The antibody covered a patch on the polymerase nucleotidyl transferase domain-containing protein from Clostridia. Most of that patch was helical, with oily leucine, isoleucine and phenylalanine side chains set among acidic, basic and amide ones. A neighboring strand and a few loop residues completed it. All structures and binding effects described here were computed, not measured.

Target sequence: MSINEYIEFVLNKLISFYAPQSIYLFGSQARNDANEDSDIDFLIIKESNKPKRLRALEFRKELRGQNCYPVDILVYTPQEFKDECNIKGTIAYHVKREGKLLYGQKSTSAS

Starting antibody, heavy and light variable domains: VH: EVQLVESGGGLVQPGGSLRLSCAASGFTFNGLKASWVRQAPGKGLEWVATISFLFGDTYYLDSVKGRFTISRDSSKNTLYLQMNSLRAEDTAVYYCAPGTYRGGAYWGQGTLVTVSS VL: DIQMTQSPSSLSASVGDRVTITCKASQNIDDYLAWYQQKPGKAPKTLIYLASNLETGVPSRFSGSGSGTDFTLTISSLQPEDFATYFCLQHFTARWTFGQGTKVEIK

Structure prediction before any mutation:
């Protein structure tokens, strides 16, 4: 399975699992500076009442047994993304500027 | 309501060309894969080509590679199959089948391509 | 390429019968399997997506099960409108593979 096919495979599972507002690819895969050891980084925008660190735990169990590429999954609420996307040094800042929208509509509003 | 309308089929001589179109309404091809699938008379379904809208990657059945080109026009929400150097074995009904983050494909009514002298 | 082996190629059944159709993949495709129904002269119709999810408007007598390599479509009580040909599809890779089909005929 090519890296692009694997990204699409994981994207399909993310859409089914979260029913999210949007999904971004970010990090080295989005900047075209990936090497052979680089993770595939996804940011999912979805309402959640869980602490941020717990939002991806069940999904990572869904990926177990698929031996392709390393993947990081981050789940932000729309409000968290809005609050952080203009703060330098945050993941949301980099996603807004360098992230590739893979699913849904851009999460940042003019307001 | 999703609607898919294939067109561009017809009778053509061996070695000829046709361009098939698939117009979609009720959804967009953006963010999805889409495929062409064919069915020869009395036969099963055979995958022909896939395009990834996210990355632009294209994939082809070995027997059509180099002769067929899948493409899209996002401004018209339309999928195309350019078929060159047609052979008798390409005779089939051709279906447009959008992919597939949910697994299910929507199907149009198909368009018949007949390659005969 | 991933091979899909569908069984049986045909069967005869009566209204009210329970019908099972199987597809076997040559490698793990997770749950990336769909089931389709096709009547003569008509386009295929989606029944099941992602191995076990019933498509909107499909009667509940249809169900799908399995993951990995072994998959089953079940019709719990066959109705007259269910006499058709059924296909499975793997879409785990961009190079799709269909099963050869199962023709369900009236006995």
């Amino acid at each position: 399975m090519s890296i692009n096919e694997y990204i699409e495979f994981v994207l399909n599972k993310l859409i089914s699992f979260y029913a999210p507002q949007s999904i971004y690819l970010f990090g080295s895969q989005a900047r075209n500076d990936a090497n052979e050891d680089s993770d595939i980084d996804f940011l999912i925008i979805k309402e959640s009442n869980k602490p941020k660190r717990l939002r991806a735990l069940e999904f990572r169990k869904e990926l177990r047994g698929q031996n392709c590429y390393p993947v990081d999954i981050l789940v932000y609420t729309p409000q968290e993304f809005k609050d952080e996307c203009n703060i330098k040094g945050t993941i949301a800042y980099h996603v807004k500027r360098e992230g590739k929208l893979l699913y849904g509509q851009k999460s940042t509003s003019a307001s | 309501e999703v609607q898919l309308v294939e067109s561009g089929g017809g009778l053509v001589q061996p070695g000829g060309s046709l361009r098939l179109s698939c117009a979609a309404s009720g959804f967009t091809f953006n963010g999805l894969k889409a495929s062409w699938v064919r069915q020869a008379p009395g036969k099963g379904l055979e995958w022909v080509a896939t395009i990834s809208f996210l990355f632009g990657d294209t994939y082809y059945l070995d027997s059509v590679k180099g002769r067929f080109t899948i493409s899209r026009d996002s401004s018209k929400n339309t999928l195309y199959l350019q078929m060159n150097s047609l052979r008798a074995e390409d005779t089939a009904v051709y279906y447009c089948a959008p992919g597939t983050y949910r697994g299910g494909a929507y199907w149009g009514q198909g368009t018949l391509v007949t390659v005969s002298s | 390429d991933i091979q899909m082996t569908q069984s049986p190629s045909s069967l005869s059944a009566s209204v009210g019968d329970r019908v099972t159709i199987t597809c076997k993949a040559s490698q793990n495709i997770d749950d990336y399997l769909a089931w389709y129904q096709q009547k003569p002269g008509k386009a295929p119709k989606t029944l099941i997506y992602l191995a076990s999810n019933l498509e909107t408007g499909v009667p509940s007598r249809f169900s799908g099960s399995g993951s990995g390599t072994d998959f089953t479509l079940t019709i719990s009580s066959l109705q007259p409108e269910d006499f058709a040909t059924y296909f499975c599809l793997q879409h785990f890779t961009a190079r799709w593979t269909f099963g050869q089909g199962t023709k369900v005929e009236i006995k």

H: and L: mark the antibody's heavy and light chains, each numbered sequentially from its first residue; residues without a prefix belong to the target. In the starting model, H:Phe55 in CDR-H2 packed against Asn4, Ile7 and Glu8, while H:Lys33 in CDR-H1 formed a salt bridge with Glu8. H:Tyr101 in CDR-H3 lay against Asn12 and Ile15. On the light chain, L:Asp30 paired with Lys13, L:Tyr32 packed on Phe9, and the backbone of L:Ala94 hydrogen-bonded to Glu5. This was the first running best.

## Variant 1: H:Phe55Tyr, L:Asp30Glu

With the mutations H:Phe55Tyr (CDR-H2) and L:Asp30Glu (CDR-L1), predicted affinity fell sharply, and the running best stayed as it was. Phe55 had packed on Asn4, Ile7 and Glu8, and Asp30 had held a salt bridge with Lys13. The model gave no reliable placement for the variant, so its new contacts are unknown. Glutamate keeps the negative charge, so charge alone does not explain the fall, and the two mutations cannot be separated here.

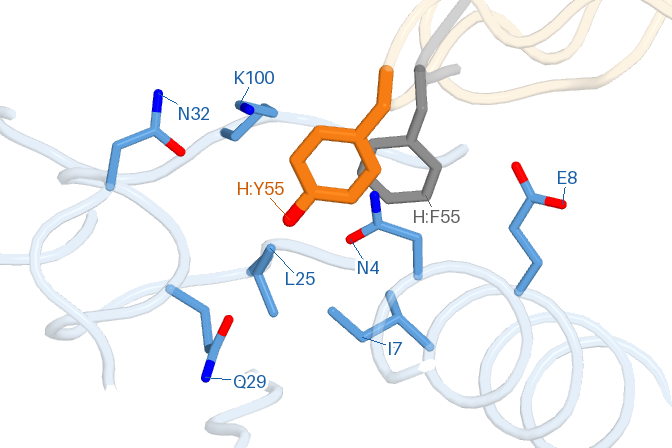
Close-up of H:Phe55Tyr, with the old side chain in gray, the new one in orange and target residues, including Asn4, Ile7 and Glu8, in blue. Dashes in these pictures mark polar contacts in a single prediction; some don't hold up in repeat predictions, and the text doesn't count them.

## Variant 2: H:Gly99Leu

The mutation H:Gly99Leu, in CDR-H3, was expected to enhance affinity, and it became the new running best. Neither glycine nor leucine made a lasting contact with the target. Elsewhere, H:Tyr101 and L:Tyr32 lost their packing on Asn12, and L:Tyr32 lost its hydrogen bond to the backbone of Phe9. The contacts therefore leave the gain unexplained.

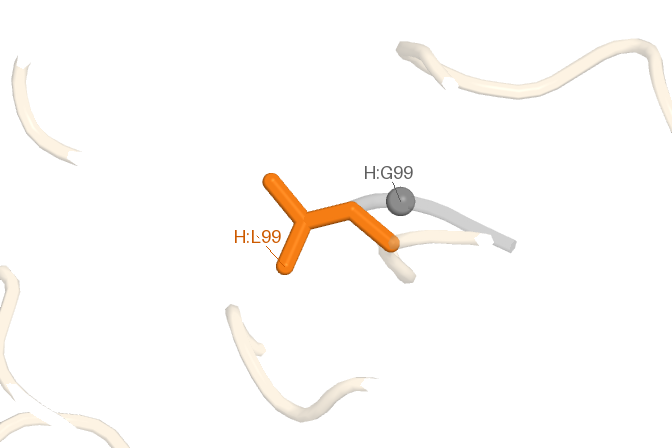
Close-up of H:Gly99Leu, with no target residue close enough to be drawn.

## Variant 3: L:Arg95Pro

The mutation L:Arg95Pro, in CDR-L3, was strongly disfavored by the calculation and was not kept. Arg95 had made no steady contact with the target, and the variant's own pose could not be trusted. No lost contact accounts for the result. Proline's rigid ring may have disturbed the loop, which also carries L:Ala94 and its bond to Glu5.

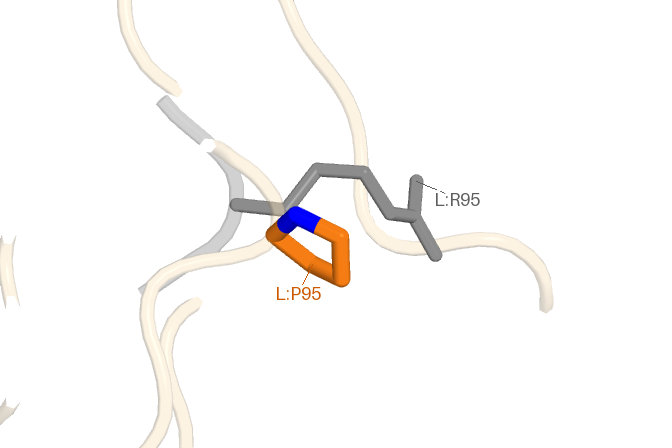
Close-up of L:Arg95Pro, with the variant laid onto the earlier design's pose and no target residue close enough to be drawn.

## Variant 4: H:Phe55Thr

The mutation H:Phe55Thr was predicted to impair binding severely, so the running best was unchanged. Phe55 had packed on Asn4, Ile7 and Glu8; no dependable pose emerged for Thr55. Threonine is smaller and not aromatic, so it probably could not replace the broad apolar surface of phenylalanine.

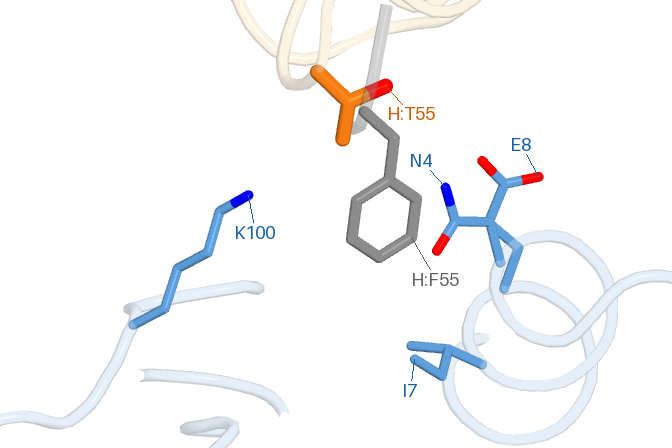
Close-up of H:Phe55Thr, laid onto the earlier design's pose, with target residues Asn4, Ile7, Glu8 and Lys100.

## Variant 5: L:Asn28Gln, L:Tyr32Phe

The mutations L:Asn28Gln and L:Tyr32Phe, both in CDR-L1, left predicted affinity about level, and the running best was retained. Residue 28 grazed Gln66 before and after. Tyr32 had packed on Phe9; Phe32 packed on Phe9, Asn12 and Lys13. H:Tyr101 also gained a hydrogen bond to the backbone of Leu102, and L:Asp31 a salt bridge with Lys13. These added contacts brought no clear predicted benefit.

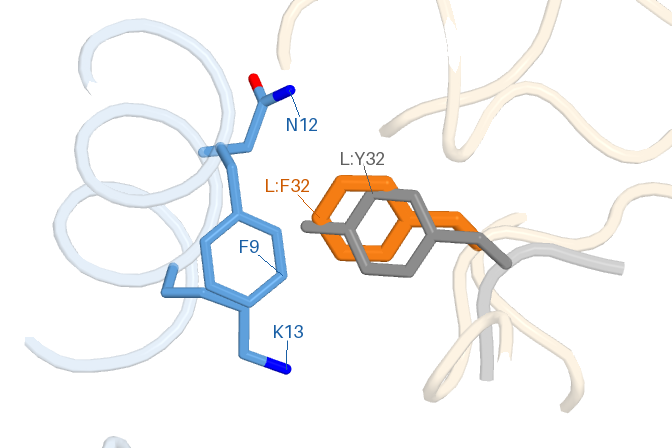
Close-up of L:Tyr32Phe, with target residues Phe9, Asn12 and Lys13.

## Variant 6: L:Asp30Leu, L:Asp31Tyr, L:Tyr32Phe

Three neighboring CDR-L1 mutations, L:Asp30Leu, L:Asp31Tyr and L:Tyr32Phe, were together expected to reduce affinity, and none was carried forward. Asp30 lost its salt bridge with Lys13, and Leu30 only skimmed Asn67 and Cys68. Tyr31 packed on Gly65, and Phe32 on Met1, Phe9 and Cys68. The antibody also shifted on the target: H:Lys33 packed on Glu8, but H:Tyr59 left Glu5. Losing negative charge opposite Lys13 may have contributed, though the mutations were not tested apart.

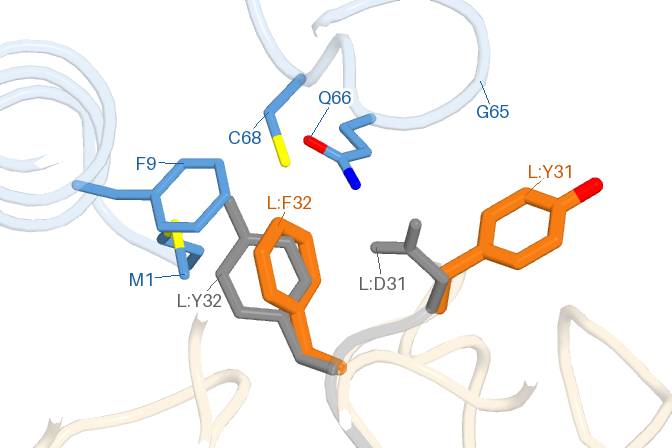
Close-up of L:Tyr32Phe and L:Asp31Tyr, with the old binder laid onto the new pose and target residues Met1, Phe9, Gly65, Gln66 and Cys68.

## Variant 7: H:Phe55His, L:Asn28Gln, L:Tyr32Phe

H:Phe55His was combined with L:Asn28Gln and L:Tyr32Phe, and predicted affinity dropped steeply; the running best stood. The two light-chain mutations had been nearly neutral as a pair, which points toward His55 without isolating it. Phe55 had packed on Asn4, Ile7 and Glu8, whereas the variant had no credible pose. Histidine is aromatic but more polar, which may suit this contact less well.

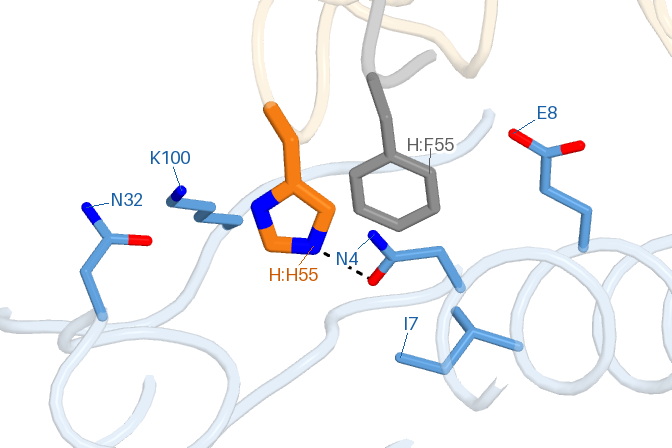
Close-up of H:Phe55His, with target residues including Asn4, Ile7, Glu8 and Lys100.

## Variant 8: H:Tyr59Arg

The mutation H:Tyr59Arg, in CDR-H2, was predicted to impair binding greatly and was set aside. Tyr59 had packed on Glu5, and the model could not place Arg59 with confidence. Arginine's positive charge might have been expected to suit acidic Glu5, so simple charge matching does not explain the loss. The tyrosine's aromatic surface may have mattered more.

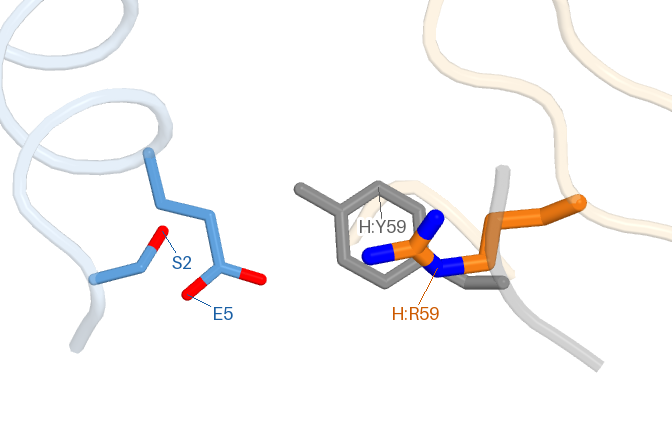
Close-up of H:Tyr59Arg, with target residues Ser2 and Glu5.

## Variant 9: L:Ala94Ser

The mutation L:Ala94Ser, in CDR-L3, was favored by the calculation and became the new running best. The backbone at position 94 kept its hydrogen bond to Glu5, and the serine side chain added another. L:Tyr32 gained hydrogen bonds to Asn12 and the backbone of Phe9, and L:Asp31 a salt bridge with Lys13, while H:Tyr59 lost its packing on Glu5. The small polar hydroxyl probably suited the acidic partner.

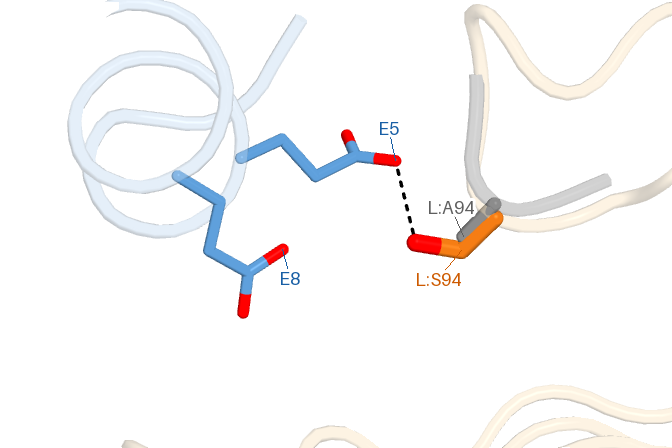
Close-up of L:Ala94Ser, with target residues Glu5 and Glu8.

## Variant 10: H:Lys33Arg, L:Tyr32Phe, L:Phe92Asn

The mutations H:Lys33Arg, L:Tyr32Phe and L:Phe92Asn together made little difference to predicted affinity, and the running best was kept. Arg33 preserved the salt bridge with Glu8 and packed on Glu5 and Glu8. Phe32 lost tyrosine's hydrogen bonds but still packed on Phe9. Asn92 gave up most of Phe92's packing on Met1, Phe9 and Gln66. The pose moved, and H:Asp57 lost its hydrogen bond to Asn4. Gains and losses may have offset one another.

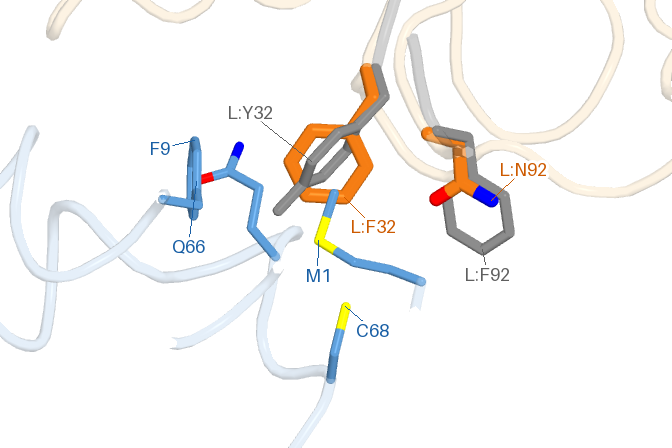
Close-up of L:Tyr32Phe and L:Phe92Asn, with the old binder laid onto the new pose and target residues Met1, Phe9, Gln66 and Cys68.

## Variant 11: H:Thr100Asp, H:Arg102Tyr

The CDR-H3 mutations H:Thr100Asp and H:Arg102Tyr were jointly expected to reduce affinity, and neither was adopted. Position 100 touched nothing steadily before or after. Arg102 had also lacked a lasting contact, but Tyr102 packed on Ile15 and hydrogen-bonded to Tyr103. L:Asp30 gained a hydrogen bond to Gln66. These contacts do not explain the decline.

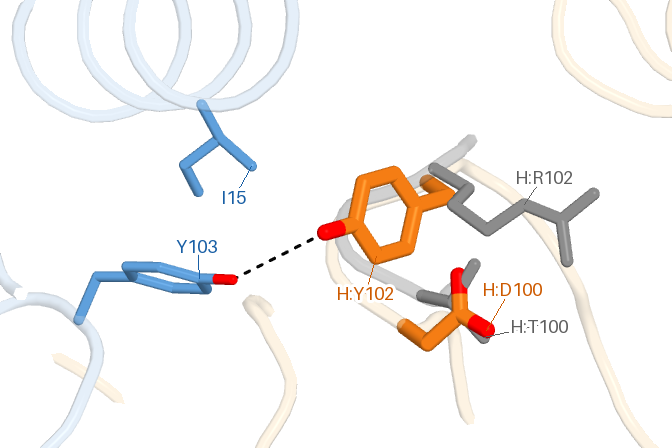
Close-up of H:Arg102Tyr and H:Thr100Asp, with target residues Ile15 and Tyr103.

## Variant 12: H:Leu54Phe

With the mutation H:Leu54Phe, in CDR-H2, predicted affinity fell markedly, leaving the running best in place. Leu54 had packed on Leu102, and its backbone had hydrogen-bonded to Lys100. Phe54 packed on both Leu11 and Leu102, but the backbone bond was gone. Phenylalanine is apolar too, so its greater bulk may have been the difficulty.

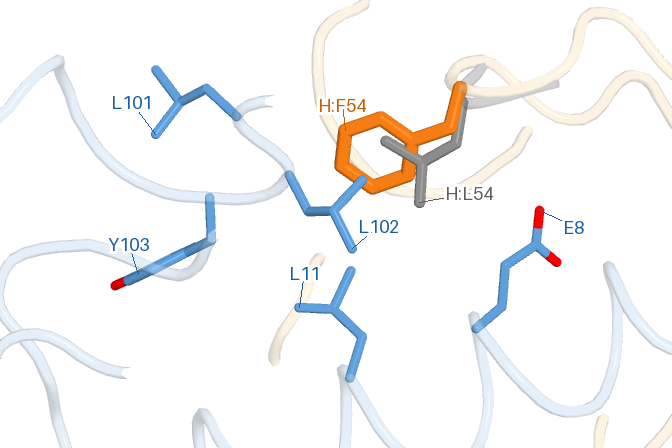
Close-up of H:Leu54Phe, with target residues including Glu8, Leu11, Leu102 and Tyr103.

## Variant 13: H:Arg102Tyr, L:Tyr32Val

The mutations H:Arg102Tyr and L:Tyr32Val were together predicted to improve binding, and both entered the new running best. Tyr102 again packed on Ile15 and hydrogen-bonded to Tyr103. Val32 kept the packing on Phe9 but lost tyrosine's packing on Asn12 and its hydrogen bonds. H:Tyr59 and L:Ser94 now packed on Glu5. Tyrosine's aromatic ring and polar hydroxyl plausibly suited the mixed surface at Ile15 and Tyr103, but the pair does not show which mutation helped.

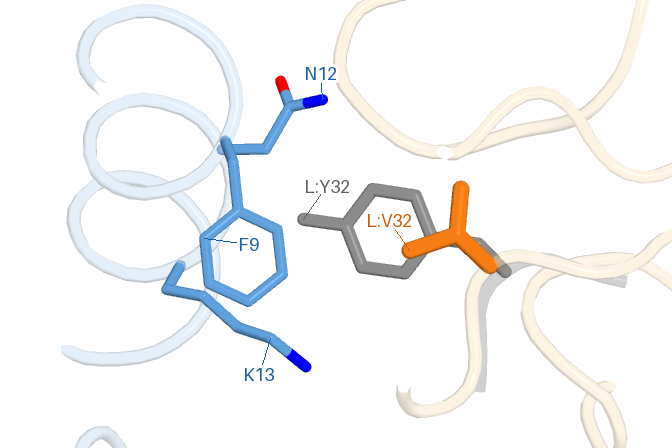
Close-up of L:Tyr32Val, with target residues Phe9, Asn12 and Lys13.

## Variant 14: H:Phe55Tyr

The mutation H:Phe55Tyr, now tested alone, was disfavored by the calculation, and Phe55 was retained. Both side chains packed on Asn4, Ile7 and Glu8, so the listed contacts do not explain the loss. The added hydroxyl may simply have been unwelcome there.

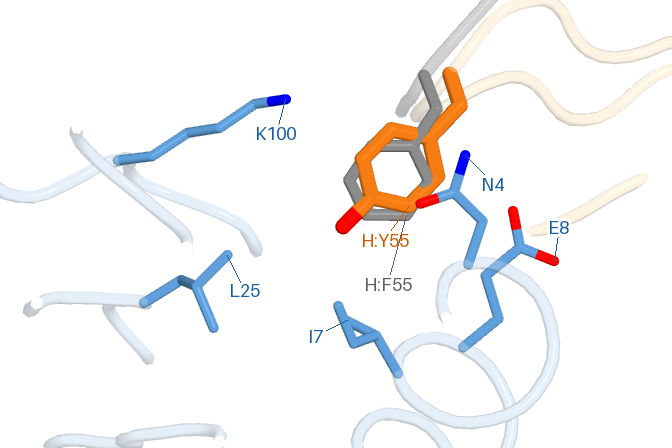
Close-up of H:Phe55Tyr, with target residues Asn4, Ile7, Glu8, Leu25 and Lys100.

## Variant 15: H:Phe29Leu, H:Leu54Ile, H:Gly104Lys

The mutations H:Phe29Leu (CDR-H1), H:Leu54Ile (CDR-H2) and H:Gly104Lys (CDR-H3) together raised predicted affinity, and all three joined the new running best. Positions 29 and 104 made no steady target contact before or after. Ile54 gave up the contacts with Lys100 and Leu102 and packed on Glu8 and Leu11 instead. H:Leu32 and H:Tyr101 also reached Leu11. Isoleucine, apolar and similar in size to leucine, may have suited this spot, but the gain belongs to the set.

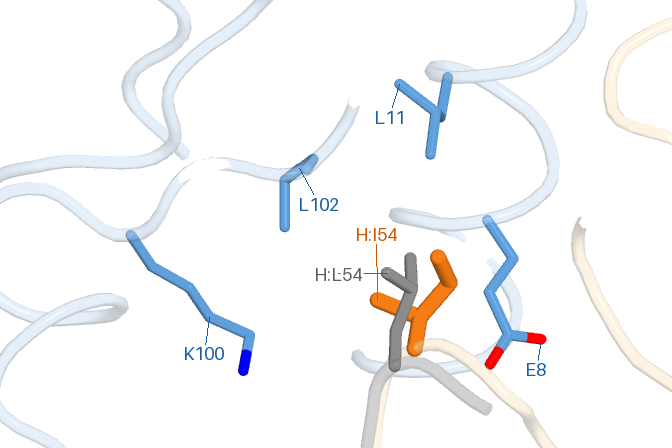
Close-up of H:Leu54Ile, with target residues Glu8, Leu11, Lys100 and Leu102.

## Variant 16: H:Ile54Pro, L:Asp30Phe, L:Phe92Tyr

The mutations H:Ile54Pro, L:Asp30Phe and L:Phe92Tyr were collectively predicted to weaken binding substantially, and the running best held. Pro54 packed on Leu11 and Leu102 but left Glu8. Phe30 still packed on Phe9 and Gln66 but lost the salt bridge with Lys13. Tyr92 kept Met1 and lost Phe9 and Gln66. H:Tyr59 also left Glu5, and H:Asp57 came near the like-charged Glu8. The lost charge pairing probably hurt, though no single mutation can be blamed.

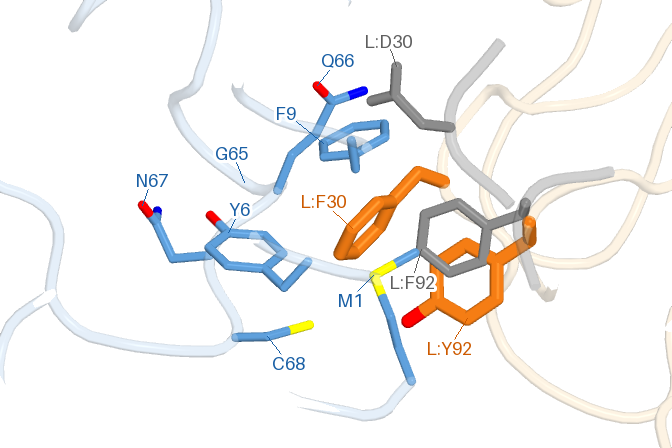
Close-up of L:Asp30Phe and L:Phe92Tyr, with target residues including Met1, Phe9, Gln66 and Cys68.

## Variant 17: H:Phe55Val, H:Tyr101Gly, H:Gly103Asn

The mutations H:Phe55Val, H:Tyr101Gly and H:Gly103Asn were heavily disfavored by the calculation as a group, and none was kept. Phe55 had packed on Asn4, Ile7, Glu8 and Leu25. Tyr101 had packed on Leu11, Ile15 and Tyr103, with hydrogen bonds to Asn12 and the backbone of Leu102; Gly103 had only brushed Asn12. The variant's pose was too uncertain to read. Losing two large aromatic side chains likely removed much of the packing.

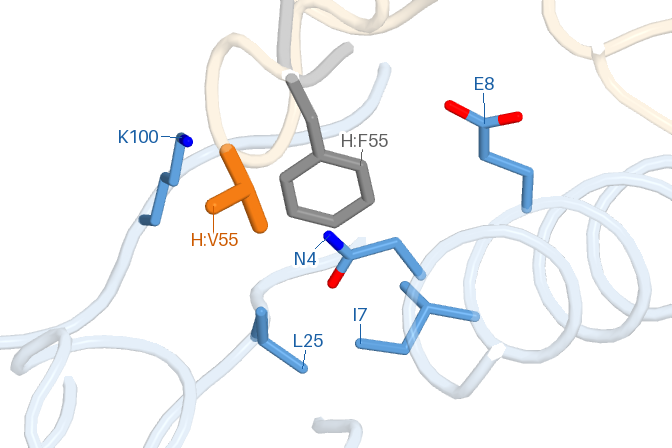
Close-up of H:Phe55Val, with target residues Asn4, Ile7, Glu8, Leu25 and Lys100.

## Variant 18: H:Tyr101Phe, H:Tyr102Met, L:Leu50Lys

The mutations H:Tyr101Phe, H:Tyr102Met and L:Leu50Lys left predicted affinity essentially unchanged, so the running best was not replaced. Phe101 kept its packing and its backbone hydrogen bond to Asn12, but lost the side-chain bond to the backbone of Leu102. Met102 lost Tyr102's firm contacts with Ile15 and Tyr103. Lys50, in CDR-L2, gained hydrogen bonds to Asn12 and Ser16, which may have offset those losses.

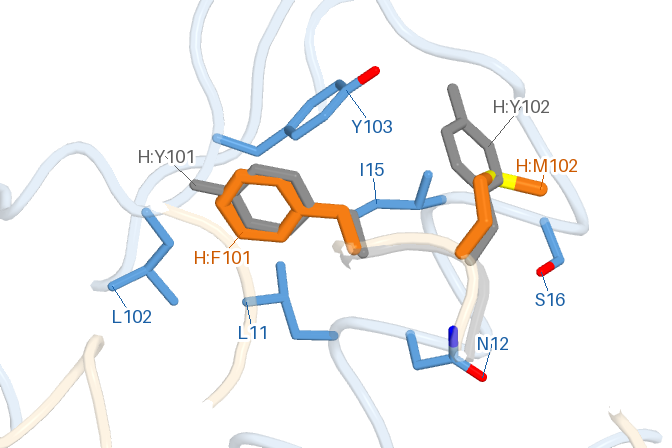
Close-up of H:Tyr101Phe and H:Tyr102Met, with target residues including Leu11, Asn12, Ile15, Leu102 and Tyr103.

## The overall best

The overall best was the design from variant 15. It differed from the start by H:Phe29Leu, H:Leu54Ile, H:Gly99Leu, H:Arg102Tyr, H:Gly104Lys, L:Tyr32Val and L:Ala94Ser, and its predicted affinity was far higher.

Final antibody, heavy and light variable domains: VH: EVQLVESGGGLVQPGGSLRLSCAASGFTLNGLKASWVRQAPGKGLEWVATISFIFGDTYYLDSVKGRFTISRDSSKNTLYLQMNSLRAEDTAVYYCAPLTYYGKAYWGQGTLVTVSS VL: DIQMTQSPSSLSASVGDRVTITCKASQNIDDVLAWYQQKPGKAPKTLIYLASNLETGVPSRFSGSGSGTDFTLTISSLQPEDFATYFCLQHFTSRWTFGQGTKVEIK

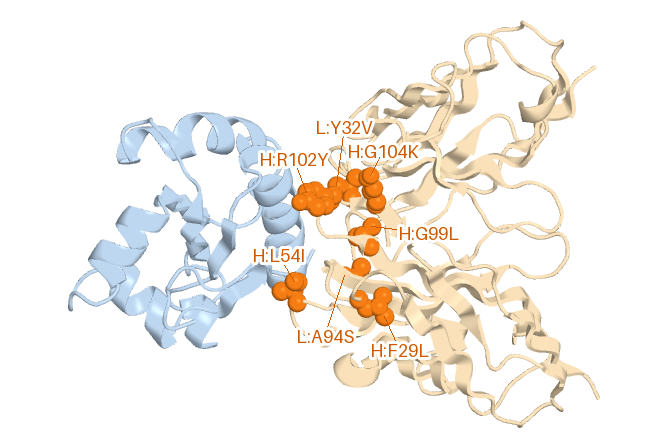
The whole final complex, with the target in pale blue, the binder in pale orange and the side chains that differ from the start as orange spheres.

## What this target wants from a binder

The predictions favored a large, apolar aromatic at H:55, against Asn4, Ile7, Glu8 and Leu25. Phenylalanine outranked tyrosine and threonine in single tests, and the combinations carrying histidine or valine also fell. At H:54, beside Leu11, they favored a branched apolar side chain: phenylalanine alone was costly, isoleucine arrived in a favorable set, and proline in a poor one.

Near Glu5, tyrosine at H:59 and serine at L:94 were favored; arginine at H:59 and proline at L:95 were best avoided. Opposite Glu8, a positive charge at H:33 looked suitable, with arginine tolerated in a neutral set. Opposite Lys13, aspartate at L:30 was the safer choice, since glutamate, leucine and phenylalanine all appeared in losing sets, though never alone.

Around Ile15 and Tyr103, tyrosines at H:101 and H:102 supplied packing and hydrogen bonds. Their value is less certain: Tyr102 appeared in both a losing and a winning pair, and replacing both tyrosines alongside L:Leu50Lys was neutral. At L:32, valine or phenylalanine could keep the packing on Phe9, so tyrosine's hydroxyl did not appear essential. Finally, H:Gly99Leu helped without touching the target, a reminder that contacts alone did not account for every predicted gain.